Mutational series of a minibinder against a bacterial HTH-like domain-containing protein

Target, a bacterial HTH-like domain-containing protein: MNKNDLAKKLHDMYSNAPEGYQVAHIHLFGVKYADAIQRNHYKISEIVSLSGIRPSYATEVSKGIKLSKYVLPKN

Starting binder: GNEEEDEELLKYLSDESRRFLEEFFRFDFKKNIKEAKAAVKLFFDVLYIKGIEDEEINRKVWRALGRVFLRKFAEEHGIEEEEQ

Backbone model:
Amino acid sequence: MNKNDLAKKLHDMYSNAPEGYQVAHIHLFGVKYADAIQRNHYKISEIVSLSGIRPSYATEVSKGIKLSKYVLPKN
Amino acid sequence: GNEEEDEELLKYLSDESRRFLEEFFRFDFKKNIKEAKAAVKLFFDVLYIKGIEDEEINRKVWRALGRVFLRKFAEEHGIEEEEQ
Repeated sequence: MNKNDLAKKLHDMYSNAPEGYQVAHIHLFGVKYADAIQRNHYKISEIVSLSGIRPSYATEVSKGIKLSKYVLPKN
Repeated sequence: GNEEEDEELLKYLSDESRRFLEEFFRFDFKKNIKEAKAAVKLFFDVLYIKGIEDEEINRKVWRALGRVFLRKFAEEHGIEEEEQ
């Protein structure tokens, strides 16, 4: 997955999140795509910028990547 | 369950895993209790905890984590109800 693909996934997951779940969906993005981001050495801030969501959400993506060390997606 | 049963279940977690997961949920709860509860429910539905291969045990440990956190939060802030 390239950087633009990741940004689209983040945008879609954030935009499709039910009310009150936006940050949780950002965390899930970080869990799901941690390997792709880390293997390719992508900058989180750049992915967030390309996605069009608030720049401050880079922190929440980073938290999701850290969470991925302890959890796995069921699918 | 009870506190002793929850603590036995949490022994399936390494000390590092338990510390991280407890801290992660503590930060979310401080911002908005409704959003934090919604996030915990969502994560329970879509995530496994690494290192616990049995799905039933995984679910029990995840729920025990939630109960331990909620008991600590209730003690500090006087939460209305227990989840049982």

Every structure and binding effect described here is a computational prediction, not a measurement.

1. F24W/D28N alters the binder's second helix, where Phe24 rests against target His27, Lys63 and Leu67, and Asp28 grazes His27. The pair seems to diminish predicted affinity, so the starting design remains the parent, the best design so far. Asn28 packs against target His27, while Trp24 keeps His27 and Leu67 but loses Lys63. The larger indole may fit less well, although the lost negative charge could also matter.

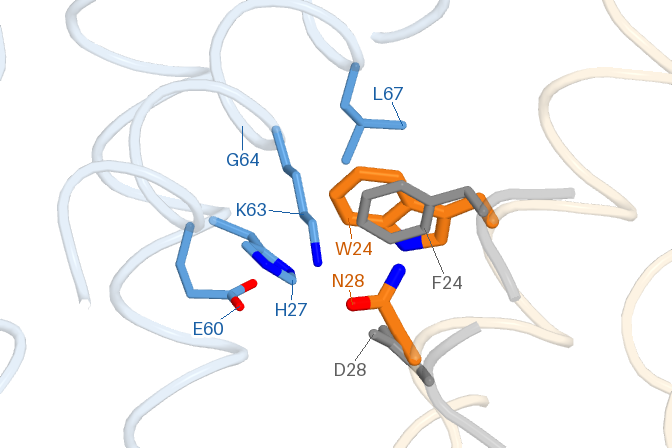
F24W/D28N near target His27, Glu60, Lys63 and Leu67, with old side chains in gray, new ones in orange and target residues in blue. Here and below, any dashes link polar atoms that lie close in one sampled model; the discussion ignores those that don't recur across predictions.

2. F24Y/A38S adds hydroxyls to the same phenylalanine and to binder Ala38, which touches target Tyr21 from the third helix. Predicted binding after F24Y/A38S is about the same, and the parent is kept. Tyr24 hydrogen-bonds to target His27 but loses Lys63, and Ser38 hydrogen-bonds to target Tyr21. The new bonds may only repay the cost of taking the hydroxyls out of water.

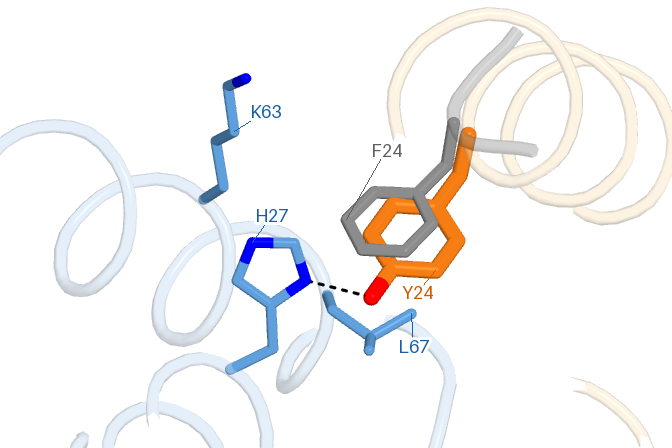
F24Y beside target His27, Lys63 and Leu67.

3. K50M replaces a binder loop lysine that lies along target Lys69, Tyr70, Val71 and Leu72, hydrogen-bonds to the backbone of Ser68, and pairs its own backbone with that of Tyr70. In the model, this variant looks like a far worse binder than the parent. No reliable bound arrangement emerges. Methionine is similarly long and flexible, which suggests that the charged amino group matters.

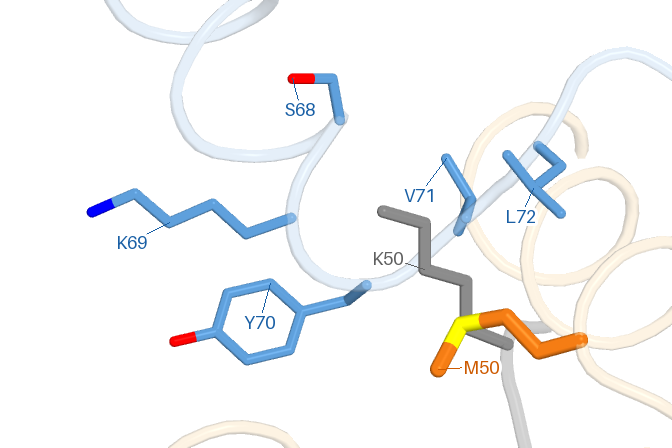
K50M laid onto the parent's pose, beside target Ser68 through Leu72.

4. F27D/F69E puts acids in place of phenylalanines in the binder's second and fourth helices, neither in steady contact with the target. The computed verdict is greatly improved binding, and this variant becomes the parent. Asp27 forms a salt bridge with target Lys63, despite the like charge of target Glu60 nearby, while Glu69 makes no lasting contact. Binder Glu35 also gains target Val23, and binder Phe43 gains target Leu67. The salt bridge is a plausible cause, but neither mutation is tested alone.

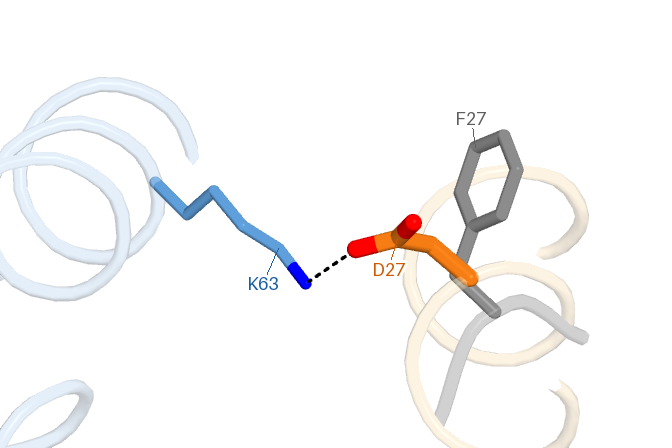
F27D beside target Lys63.

5. F44Y/L47W changes binder Phe44, whose backbone hydrogen-bonds to target Lys74, and Leu47, which meets target Leu28 and Val71 from the binder's strand. The variant is predicted to bind much more loosely than the parent. Tyr44 keeps the backbone bond, and Trp47 additionally reaches target Val31, Leu72 and Pro73, but the binder's third helix loses contacts with target Val23, Ala24 and His27. The bulky indole may wedge the surfaces apart, though Tyr44 could share the blame.

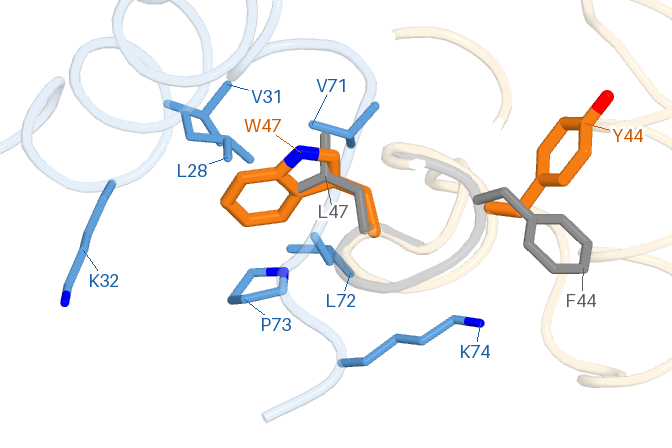
F44Y/L47W with target Leu28, Val31 and Val71 through Lys74.

6. I49Y enlarges a binder strand residue that only brushes target Tyr70 and Val71. It seems to diminish modelled affinity sharply. Tyr49 settles against target Val71, and binder Leu42 and Phe43 gain target Leu28, but Leu42 loses target Ala24 and binder Glu35 loses target Val23. Accommodating the ring may disturb the neighbouring packing, although these exchanges hardly explain so large a drop.

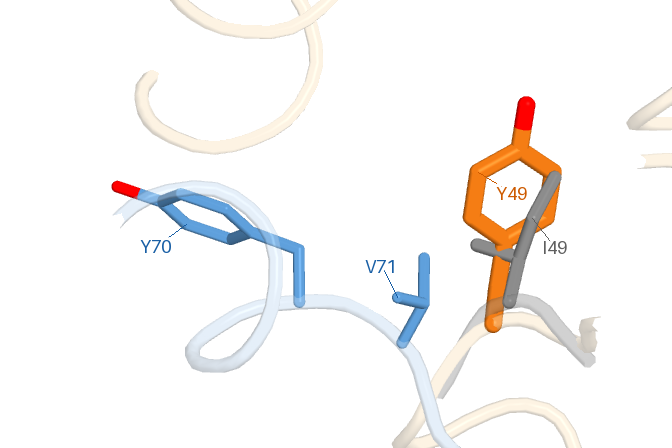
I49Y beside target Tyr70 and Val71.

7. A38M/K50F lengthens binder Ala38, next to target Tyr21, and replaces binder Lys50, which in this parent hydrogen-bonds to the backbones of target Ser68 and Lys69. Binding after A38M/K50F is expected to be far weaker. The binder can no longer be placed with confidence. A phenyl ring cannot donate lysine's hydrogen bonds, a likely reason given K50M, while the effect of Met38 is unknown.

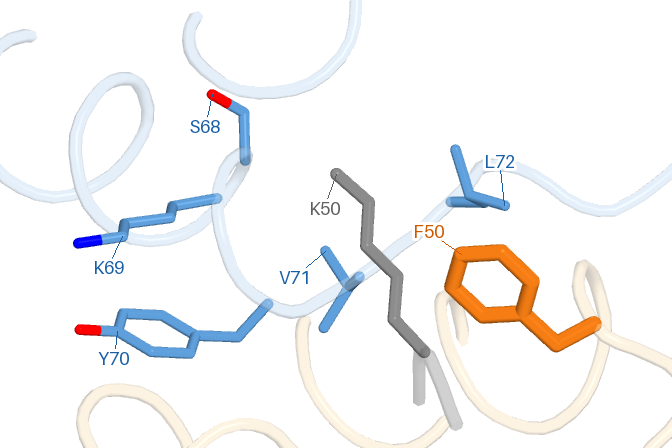
K50F superimposed on the parent's pose, with target Ser68 through Leu72.

8. W62S removes an indole that reaches from the binder's fourth helix to target Val71. The variant looks, by prediction, like a worse binder than the parent. Ser62 has no stable contact with the target, a salt bridge from binder Asp28 to target Lys63 disappears, and contacts with target Val23 and Ala24 are lost. Tryptophan probably both covers the valine and steadies the wider interface.

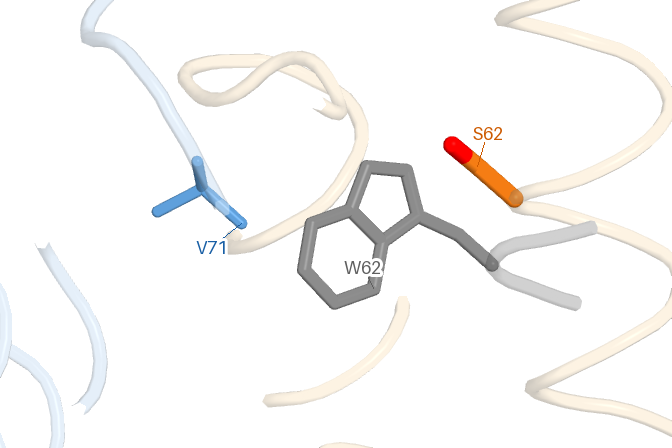
W62S beside target Val71.

9. F20L shrinks a residue of the binder's second helix that nestles among target Lys66, Leu67 and Tyr70. The predicted verdict is greatly worsened binding. Of those partners, Leu20 retains only Tyr70. Hydrophobicity alone is apparently insufficient here, and the breadth of the ring seems necessary to span this face of the target helix.

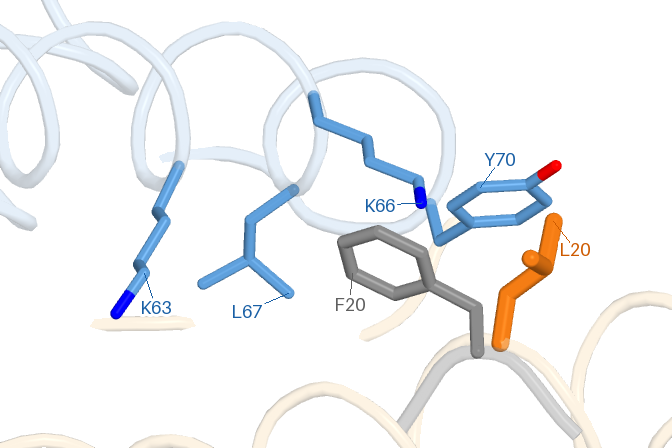
F20L with target Lys63, Lys66, Leu67 and Tyr70.

10. F44A trims binder Phe44, which engages the target only through its backbone hydrogen bond to Lys74. The variant is predicted to bind more tightly than the parent and replaces it, carrying F27D/F69E along. The backbone bond survives. In the second helix, binder Phe24 gains a backbone hydrogen bond to target Lys63, binder Asp27 packs against that lysine, and binder Asp28 hydrogen-bonds to target His27. Binder Lys50 gives up its bond to target Ser68. Removing the ring may let the binder's helices settle more favorably.

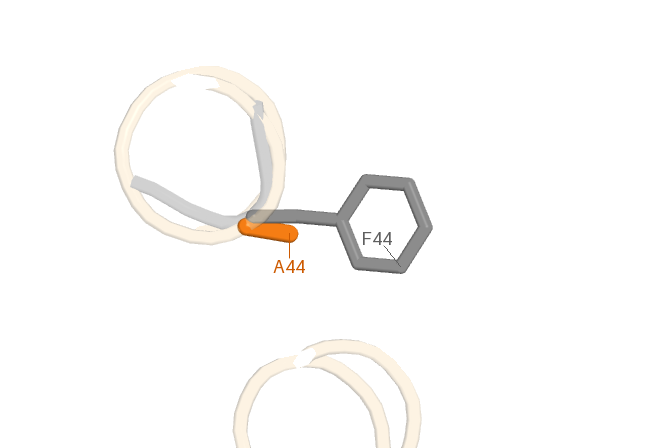
F44A, with no target residue near enough to be drawn.

11. D45E/A74R lengthens binder Asp45, which skims target Lys74, and binder Ala74, which has no steady target contact. The pair seems to leave predicted affinity intact and is not carried forward. Glu45 remains marginal to the lysine, and Arg74 finds no partner. Both positions probably lie too far out to matter much.

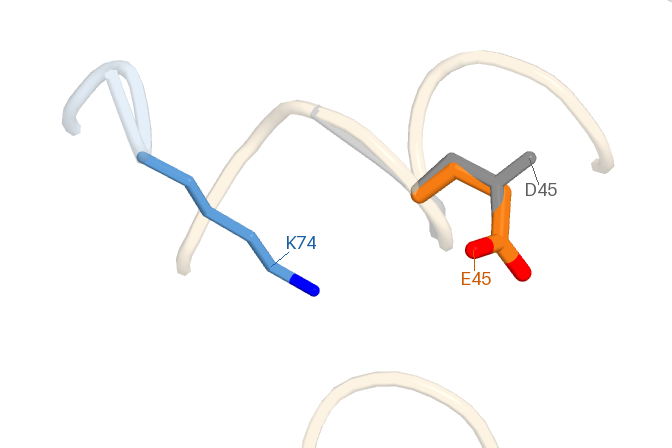
D45E beside target Lys74.

12. K34L/K50W replaces binder Lys34, in slight contact with target Gly20, and binder Lys50, which runs along target Lys69 through Leu72. Computed binding after K34L/K50W is far weaker. The model yields no dependable complex. Losing Lys50 is the likelier cause, as in earlier variants, although a contribution from Leu34 cannot be excluded.

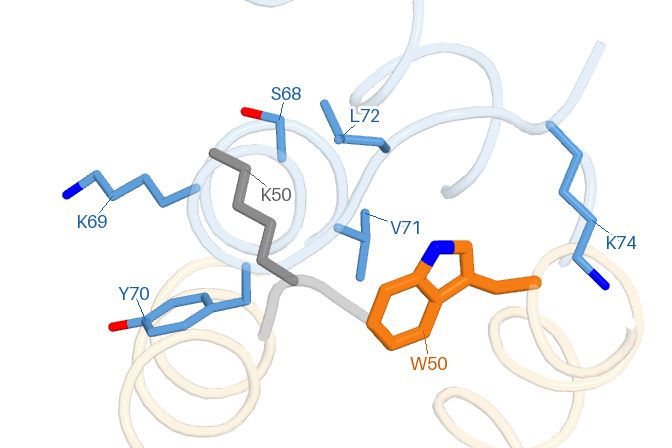
K50W overlaid on the parent's pose, with target Ser68 through Leu72 and Lys74.

13. S17R extends a serine of the binder's second helix that scarcely reaches target Tyr70. In the model, this variant looks neither better nor worse than the parent, which stays. Arg17 does lie against the tyrosine. Binder Glu16, Phe20 and Lys50 already contact that residue, so further coverage may add little.

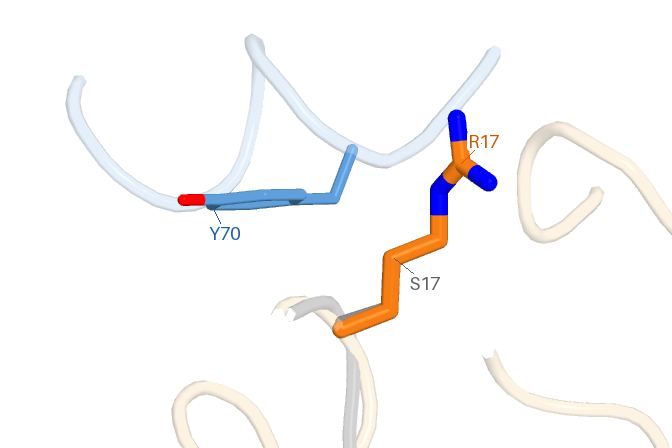
S17R beside target Tyr70.

14. L42F enlarges binder Leu42, which sits against target Tyr21 and Ala24. The modelled verdict is steady binding, and the leucine is kept. Phe42 holds both partners and adds target His25 and Leu28, while binder Leu47 loses Leu28. The ring appears partly to take over a neighbour's contact, with little net gain.

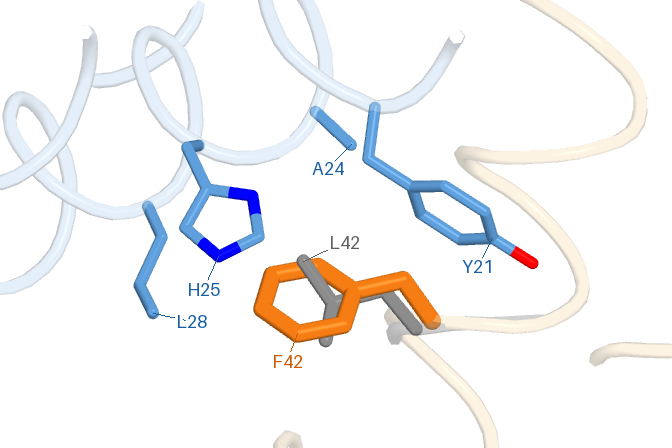
L42F among target Tyr21, Ala24, His25 and Leu28.

15. K50Y puts a phenol in place of the binder lysine that hydrogen-bonds to the backbone of target Lys69 and follows the chain to Leu72. The variant is expected to bind far more loosely than the parent. Its position on the target is left uncertain. Even a ring bearing a hydrogen-bond donor seems unable to stand in for a flexible chain with a charged tip.

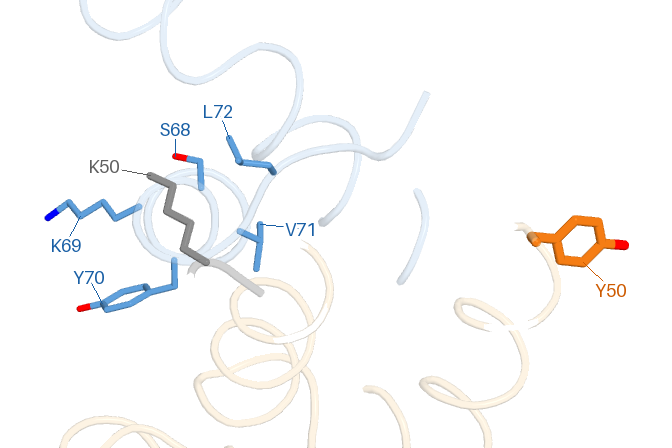
K50Y placed on the parent's pose, beside target Ser68 through Leu72.

16. D28Y/R59E changes binder Asp28, which hydrogen-bonds to target His27 and forms a salt bridge with target Lys63 near Glu60, and binder Arg59, which lies close to the like-charged target Lys74. The pair seems to leave computed affinity intact, so the parent stands. Glu59 forms a salt bridge with Lys74. Tyr28 loses the bridge to Lys63 but contacts target Val23 and His27 and hydrogen-bonds to the backbone of Ala24. Gains and losses may cancel.

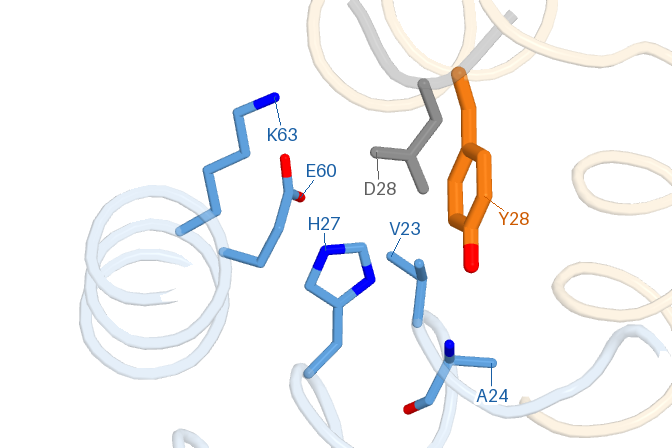
D28Y with target Val23, Ala24, His27, Glu60 and Lys63.

17. L42I/L47Y alters binder Leu42, against target Tyr21 and Ala24, and binder Leu47, against target Leu28 and Val71. Predicted binding after L42I/L47Y is much weaker. Both positions keep their partners, and Tyr47 adds target Val31, Leu67 and a hydrogen bond to the Leu28 backbone. However, the binder's second helix loses some contacts with target Lys63. As with tryptophan, a large ring at binder position 47 may crowd the interface, though neither variant isolates it.

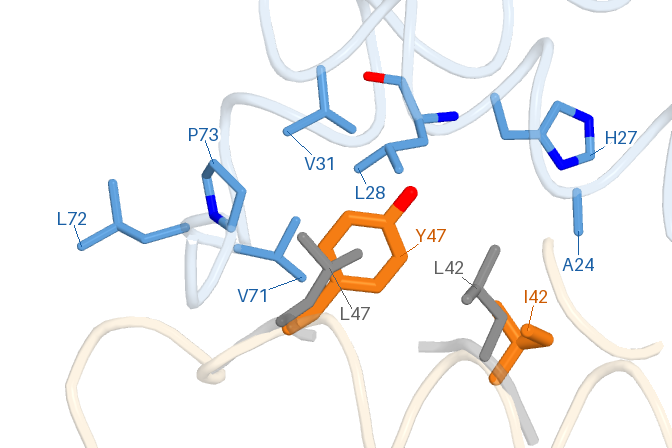
L42I/L47Y with target Ala24, His27, Leu28, Val31 and Val71.

18. A38Y places a large ring where the binder's alanine touches target Tyr21. The variant looks, by prediction, no better or worse than the parent and is not adopted. Tyr38 spreads over target Pro18, Tyr21, Ala24 and His25, hydrogen-bonding to the histidine. Meanwhile, binder Phe24 and Asp27 lose some contact with target Lys63, which may offset the gain.

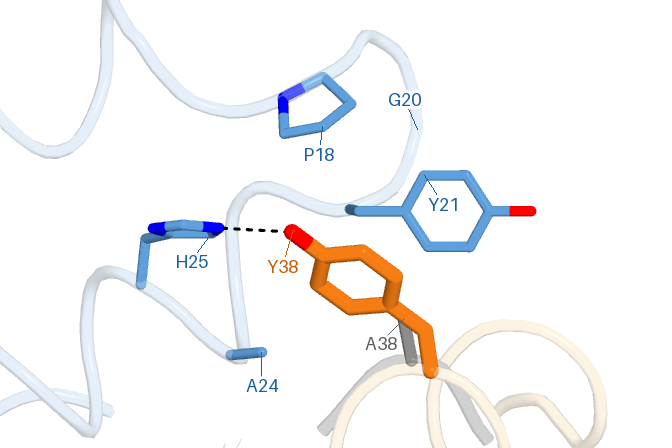
A38Y among target Pro18, Gly20, Tyr21, Ala24 and His25.

19. F20Y/F43I changes binder Phe20, set among target Lys66, Leu67 and Tyr70, and binder Phe43, which meets target His27 and Leu67. The computed verdict is greatly worsened binding. The binder shifts on the target, Tyr20 keeps only target Tyr70, and Ile43 makes no lasting contact. The phenylalanines probably seat the binder around target Leu67, but the two mutations cannot be judged separately.

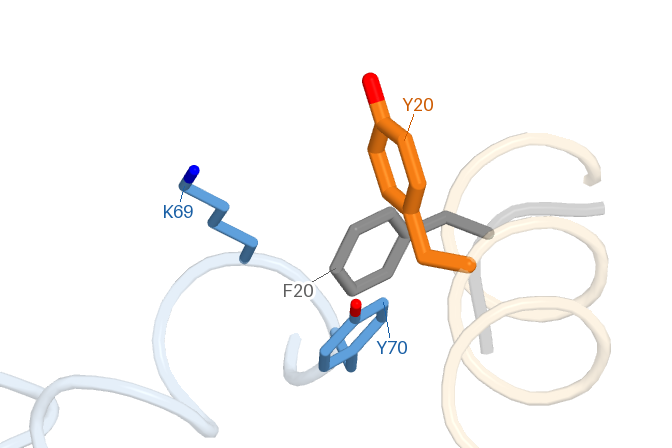
F20Y beside target Lys69 and Tyr70, with the parent laid onto the variant's pose.

The best design overall is variant 10, which carries F27D/F44A/F69E. It is predicted to bind far better than the start, with a confidently modelled interface.

Final binder: GNEEEDEELLKYLSDESRRFLEEFFRDDFKKNIKEAKAAVKLFADVLYIKGIEDEEINRKVWRALGRVELRKFAEEHGIEEEEQ

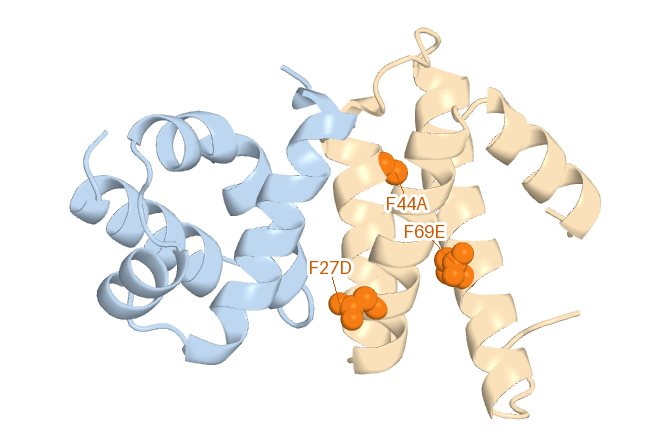
The final complex, with the target in pale blue, the binder in pale orange and the F27D/F44A/F69E side chains as orange spheres.

The predictions favor a hydrophobic centre of well-matched size. Binder Phe20, Phe24 and Phe43 surround target Leu67, while binder Leu47 and Trp62 cover target Val71. Alongside, binder Val46, Tyr48 and Lys50 pair their backbones with target Lys74, Leu72 and Tyr70. Lysine is strongly preferred at binder position 50, where every replacement tried leaves the complex unresolved.

The best predicted binding comes with acids at binder positions 27 and 28 facing target Lys63, glutamate at 69 (introduced together with Asp27), and alanine at 44. Binder positions 17, 38 and 42 accept larger side chains without predicted benefit. The predictions argue against shrinking binder Phe20 or Trp62, against tyrosine at 49 and, less certainly, against large rings at 47, where added contacts come with losses elsewhere in the interface.